# Side-chain substitutions in a minibinder against a gastropod prokineticin domain

A loop phenylalanine, surrounded in the modelled complex by binder side chains, was the most distinctive residue of the site on the target, a prokineticin domain-containing protein from Gastropoda. All structures and effects on binding described here came from structure prediction, not from experiment.

Target sequence: MASRWTLQHSLVISLVLWLGLHKVHTNQDVIEMNCVPTIRHKFDVCPTGYCCVRDEFLATYVYCKKIGAQDDNCTTRDTESSCPCGAGLYCKANIVGTFPSVYGKCEVSPNVTSTPSVVG

Starting minibinder, 83 residues: GTLTRAEARELAEREFEHRREFARRRARREGLSEEAFEEVMAEVRDELERQLDLPEDERVPEEQVLEEVEFVVREHLNRAIAQ

That phenylalanine, target Phe99, lay against binder Leu52, Leu54, Val60, Gln64 and Glu68. The binder's third helix supplied most of the remaining interface, running past target Arg77, Val102, Tyr103 and Thr79 towards Glu56 and Ala59. Each variant was made from the parent sequence, meaning the best design at that point, and all substitutions were in the binder.

## 1. Glu67Ile

Glu67Ile, in the third helix, ranked far worse than the starting design. The glutamate had hydrogen-bonded to target Ser101 and the Val102 backbone while resting against Val102 and Tyr103. An isoleucine side chain cannot form such bonds, and its branched, nonpolar shape may have suited this spot poorly. No reliable complex was predicted.

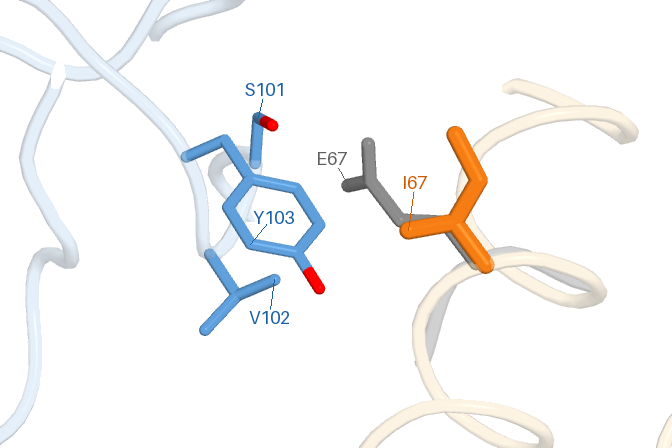
Glu67Ile overlaid on the parent pose, with the old side chain gray, the new one orange, and target Ser101, Val102 and Tyr103 blue. In every panel, a dashed line is a polar contact in that particular model; a bond that most other predictions lack is treated as absent in the text.

## 2. Glu58Ala

The loop substitution Glu58Ala was predicted to improve binding and was carried forward. Alanine gave up the glutamate's hydrogen bond and packing with target Thr98. However, binder Pro55 now lay against Thr98, and binder Arg26 hydrogen-bonded to the backbone of target Phe57, suggesting that the benefit was indirect.

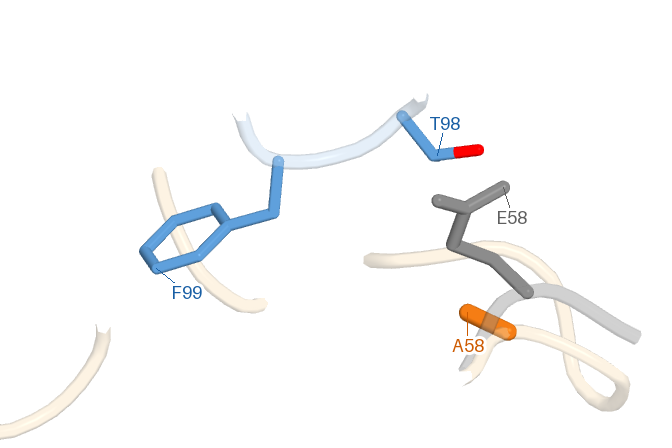
Glu58Ala beside target Thr98 and Phe99.

## 3. Phe71Val

With Phe71Val, predicted affinity decreased sharply. The ring, midway along the third helix, had covered target Thr79, Val102 and Tyr103. Valine was perhaps too short to reach across this patch, although the variant could not be placed with confidence.

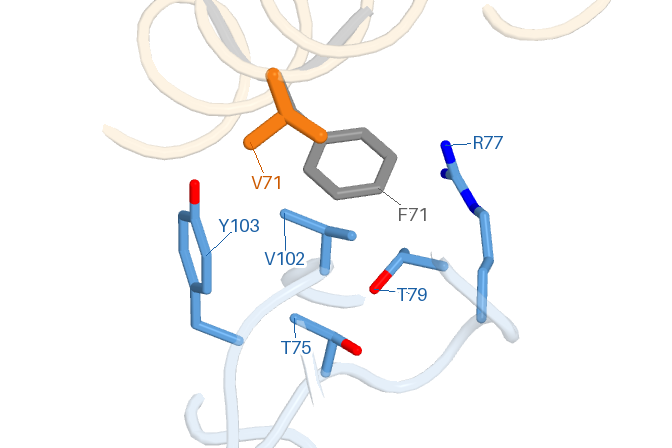
Phe71Val overlaid on the parent pose, near target Thr79, Val102 and Tyr103.

## 4. Phe71Tyr

Phe71Tyr also ranked far worse, leaving the binding geometry uncertain. Tyrosine retained the ring but added a hydroxyl, which may have lacked room or a hydrogen-bonding partner near target Thr79 and Val102. Aromatic character alone was evidently insufficient.

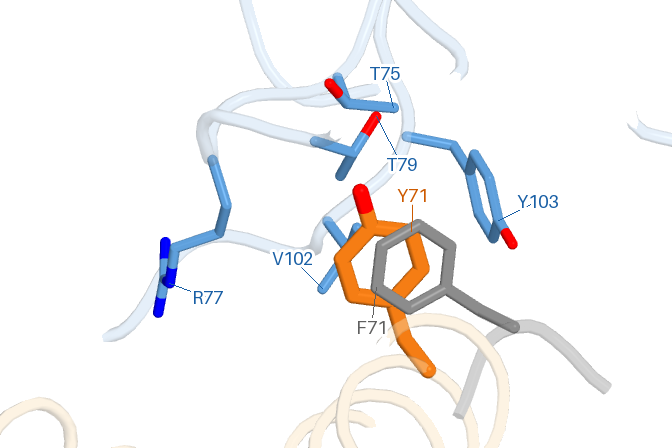
Phe71Tyr among target Arg77, Thr79, Val102 and Tyr103.

## 5. Gln64Asn

The Gln64Asn variant was predicted to bind much worse. Early in the third helix, glutamine had contacted target Ile95, Phe99 and Ser101 and hydrogen-bonded to the Phe99 backbone. The binder now sat differently, with asparagine against target Asn94 and Ile95. Being one methylene shorter probably put the amide out of reach of its backbone partner.

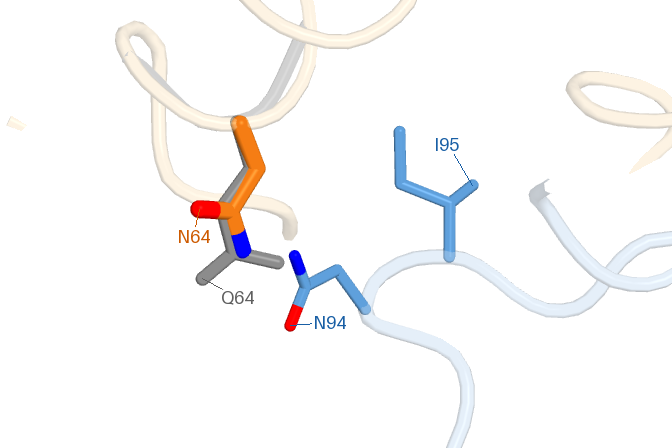
Gln64Asn with target Asn94 and Ile95, the parent binder overlaid on the variant's pose.

## 6. Glu30Lys

Glu30Lys, a charge reversal in the first helix, was greatly inferior by the score and gave no dependable complex. The glutamate had made no persistent contact with the target, so the contacts did not explain this result.

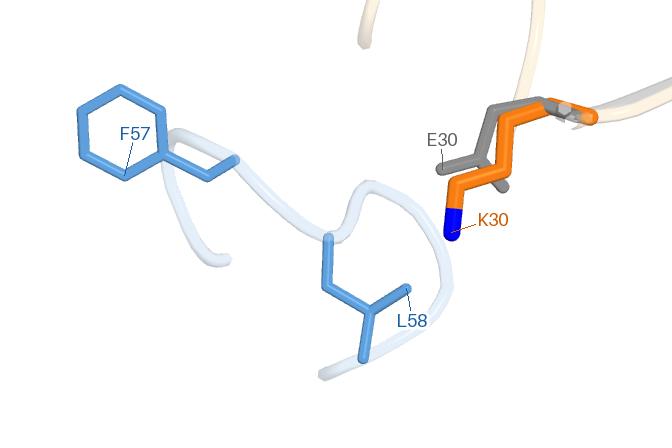
Glu30Lys overlaid on the parent pose, near target Phe57 and Leu58.

## 7. Arg26Val, Gln51Glu, Gln64Lys and Phe71Val

Together, Arg26Val, Gln51Glu, Gln64Lys and Phe71Val were predicted to impair binding severely. Binder Arg26 and Gln64 had hydrogen-bonded to the target backbone at Phe57 and Phe99, respectively, whereas Gln51 had only grazed target Arg77 and Phe99. The new contacts could not be assigned. Phe71Val had been damaging alone and might have sufficed here.

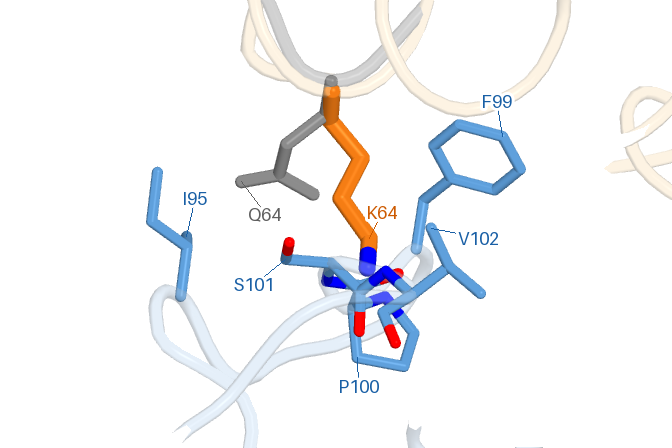
Gln64Lys from this combination, overlaid on the parent pose near target Ile95, Phe99 and Ser101.

## 8. Phe71Leu

Phe71Leu ranked far worse than the parent sequence, and its placement was unreliable. Leucine is hydrophobic and longer than valine, but in this background it apparently could not replace the broad ring against target Thr79, Val102 and Tyr103.

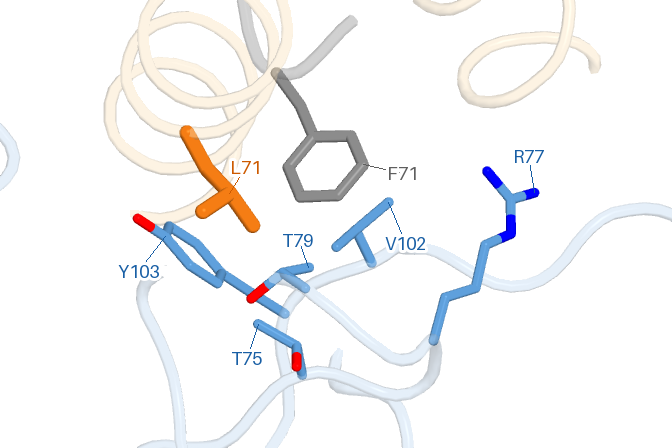
Phe71Leu with target Arg77, Thr79, Val102 and Tyr103.

## 9. Gln64Lys

On its own, Gln64Lys caused a large decrease in predicted affinity, with no trustworthy binding mode. A charged amine replaced the amide that had bonded to the backbone of target Phe99. Taken with Gln64Asn, this suggested that both the length and the neutral amide of glutamine mattered.

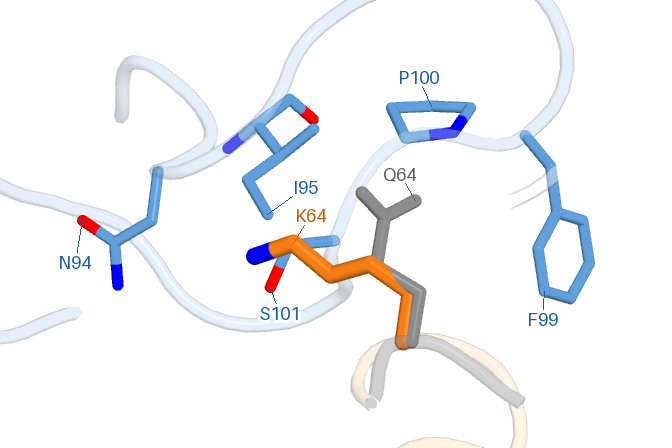
Gln64Lys overlaid on the parent pose, beside target Ile95, Phe99 and Ser101.

## 10. Glu67Asp, Glu68Leu, Phe71Leu and Glu75Phe

The variant combining Glu67Asp, Glu68Leu, Phe71Leu and Glu75Phe was predicted to bind far worse. Along the third helix, Glu67 had hydrogen-bonded to target Ser101, Glu68 had formed a salt bridge with target Arg77, and Glu75 had hydrogen-bonded to target Ser81. With all these changed alongside Phe71, and no credible complex to inspect, no single cause could be identified.

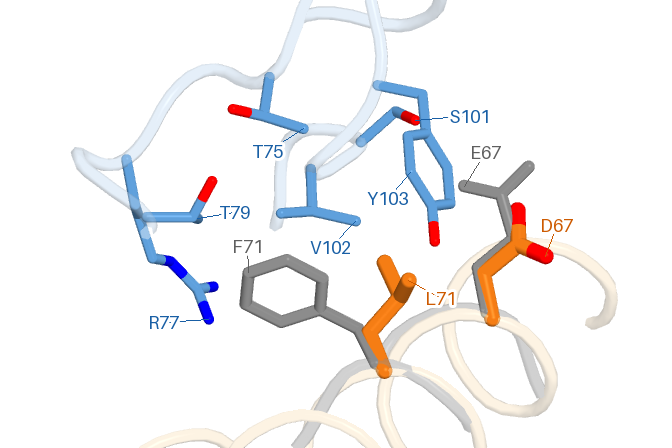
Phe71Leu and Glu67Asp overlaid on the parent pose, with target Thr79, Ser101, Val102 and Tyr103.

## 11. Glu67Gln, Glu68Asn, Glu70Lys and Arg79Pro

The set Glu67Gln, Glu68Asn, Glu70Lys and Arg79Pro was inferior by the score. Gln67 only brushed target Ser101 and Tyr103, and Lys70 lost the glutamate's hydrogen bond to Tyr103. Asn68 stayed against target Phe99 but replaced the Arg77 salt bridge with a hydrogen bond. Pro79 contacted target Glu80, while binder Pro55 left target Thr98. Weaker polar pairing and helix strain from proline were both plausible causes.

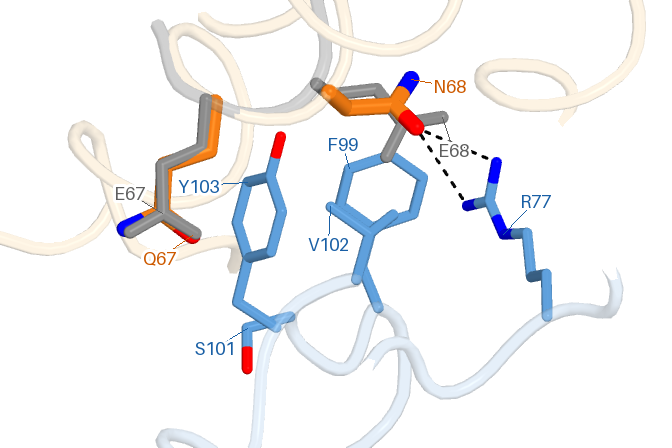
Glu68Asn and Glu67Gln facing target Arg77, Phe99, Ser101 and Tyr103.

## 12. Arg74Trp

Arg74Trp was predicted to impair binding greatly. In the parent sequence, this third-helix arginine lay against target Glu56 and hydrogen-bonded to Tyr103. A rigid, uncharged indole presumably suited that acidic neighbourhood poorly, though the modelled complex was too uncertain to show how.

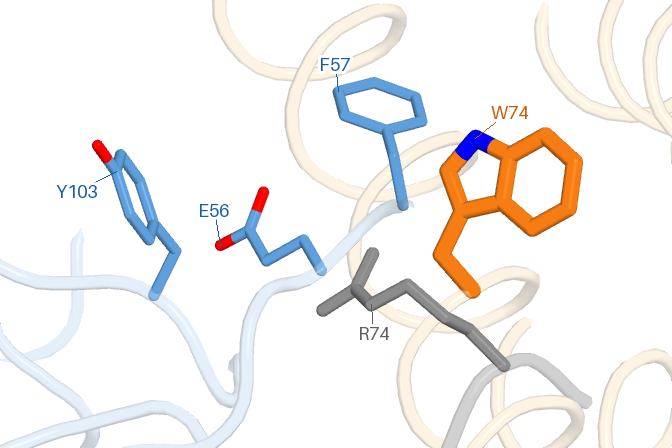
Arg74Trp near target Glu56, Phe57 and Tyr103.

## 13. Glu68Phe

Predicted affinity increased greatly with Glu68Phe, which joined Glu58Ala in the parent sequence. The glutamate had paired with target Arg77 and touched Phe99; the new ring packed against Arg77, Phe99 and Val102. It probably filled a largely nonpolar space better, perhaps with a cation–π attraction to the arginine, while avoiding the cost of stripping water from a carboxylate.

Elsewhere, binder Glu75 gained hydrogen bonds to target Thr79 and the Glu80 backbone. The improvement came despite binder Gln64 and Phe71 losing their packing on target Phe99 and Tyr103, respectively, and Glu67 its bond to target Ser101.

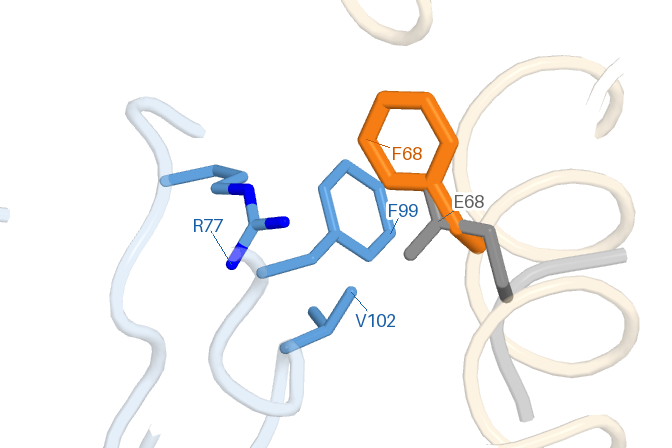
Glu68Phe among target Arg77, Phe99 and Val102.

## 14. Ala82Asp

Ala82Asp, at the end of the third helix, ranked far worse and could not be positioned reliably. Alanine had only lightly touched target Arg54, Ala59 and Thr60, which offered little explanation. Crowding or repulsion from nearby target Glu80 may have outweighed any attraction to Arg54.

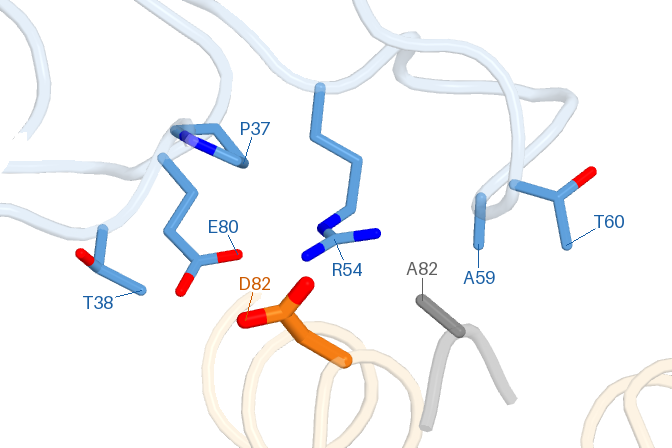
Ala82Asp with target Arg54, Ala59, Thr60 and Glu80.

## 15. Glu21Arg, Gln51Asp, Pro61Leu and Phe71Leu

The combination of Glu21Arg, Gln51Asp, Pro61Leu and Phe71Leu was superior by the score, and all four were retained. In the second helix, Asp51 exchanged a glancing contact with target Phe99 for a salt bridge with Arg77. Loop residue Leu61 packed against target Ile95, which proline had scarcely reached, while position 21 still made no lasting contact. Leu71 kept target Thr79 and Val102 but traded Arg77 for Tyr103. Binder Gln64 shifted its packing from target Ser101 to Phe99, and Glu67 lost contact with target Val102.

Phe71Leu had been strongly unfavourable earlier, so its effect appeared to depend on context. Neighbouring Phe68 may now have supplied the missing bulk, or the accompanying substitutions may have compensated. None could be credited individually.

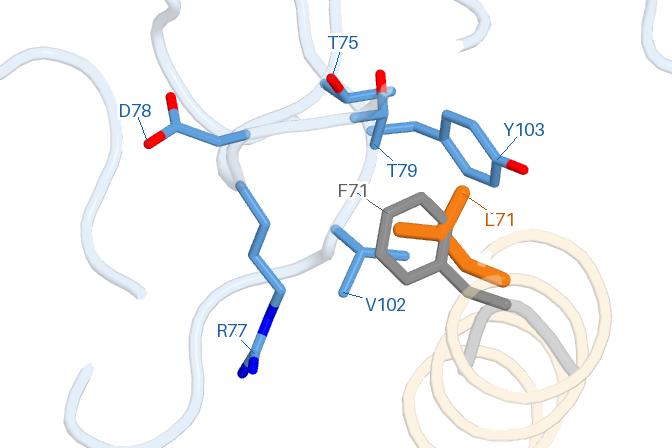
Phe71Leu from this combination, with target Arg77, Thr79, Val102 and Tyr103.

## 16. Glu75Ala

The Glu75Ala variant was predicted to bind far worse, with no well-defined complex. Glutamate had rested on target Thr79 and hydrogen-bonded to Ser81 and the Glu80 backbone. A methyl group cannot supply these bonds, which probably anchored this stretch of the third helix.

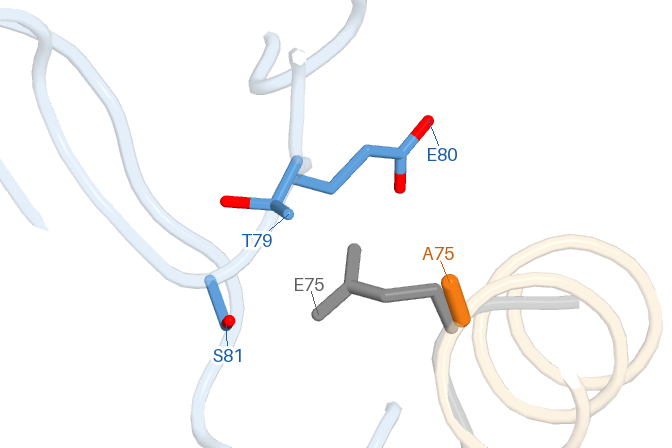
Glu75Ala overlaid on the parent pose, beside target Thr79, Glu80 and Ser81.

## 17. Glu67Gln

Glu67Gln left predicted affinity essentially unchanged and was not adopted. Both side chains lay against target Tyr103, and binder Gln64 regained contact with target Ser101. In this background, a polar residue of similar shape apparently served as well as the charged one.

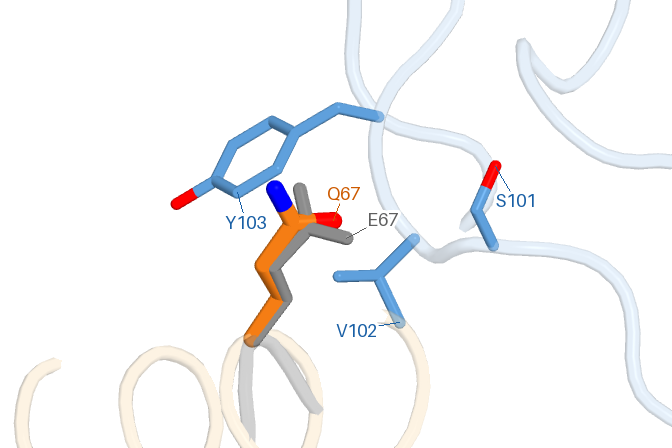
Glu67Gln beside target Ser101, Val102 and Tyr103.

## 18. Arg74Tyr

Arg74Tyr ranked worse than the parent sequence. Arginine had provided packing and a salt bridge with target Glu56, plus a hydrogen bond to Tyr103. Tyrosine held no stable contact, although binder Glu75 gained a bond to the target Ser81 backbone. As with tryptophan, losing a flexible cation was the likely cost.

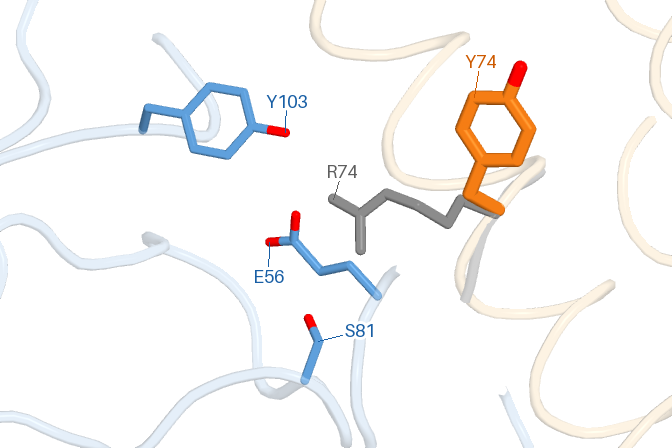
Arg74Tyr with target Glu56, Ser81 and Tyr103.

## The final design and the target's preferences

The best design overall was variant 15, which carried Glu21Arg, Gln51Asp, Glu58Ala, Pro61Leu, Glu68Phe and Phe71Leu. It ranked far better than the starting design, and its interface was predicted with confidence.

Final sequence: GTLTRAEARELAEREFEHRRRFARRRARREGLSEEAFEEVMAEVRDELERDLDLPEDARVLEEQVLEFVELVVREHLNRAIAQ

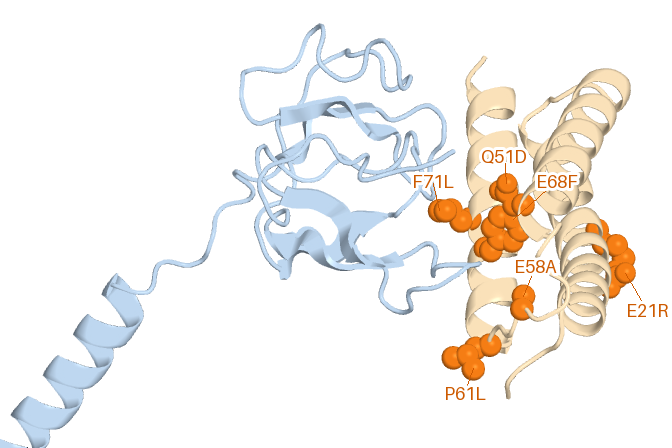
The final complex, with the target pale blue, the binder pale orange and the substituted side chains as orange spheres.

The predictions favoured a hydrophobic binder surface around target Phe99, Ile95 and Val102, formed by Leu52, Leu54, Val60, Leu61 and, most clearly, Phe68. Binder position 71 called for a sizeable nonpolar residue: phenylalanine, or leucine only in the final background. Position 58 did better with alanine than glutamate.

Around this core, the preferred binder residues were polar: Gln64 for the target Phe99 backbone, Arg74 for target Glu56 and Tyr103, and Glu75 for the target loop from Thr79 to Ser81. Binder Asp51 paired with target Arg77, though it was never tested alone, and position 67 accepted glutamate or glutamine. The predictions disfavoured asparagine or lysine at 64, isoleucine at 67, valine or tyrosine at 71, tryptophan or tyrosine at 74, and alanine at 75, as well as lysine at 30 and aspartate at 82, on the margins of the interface.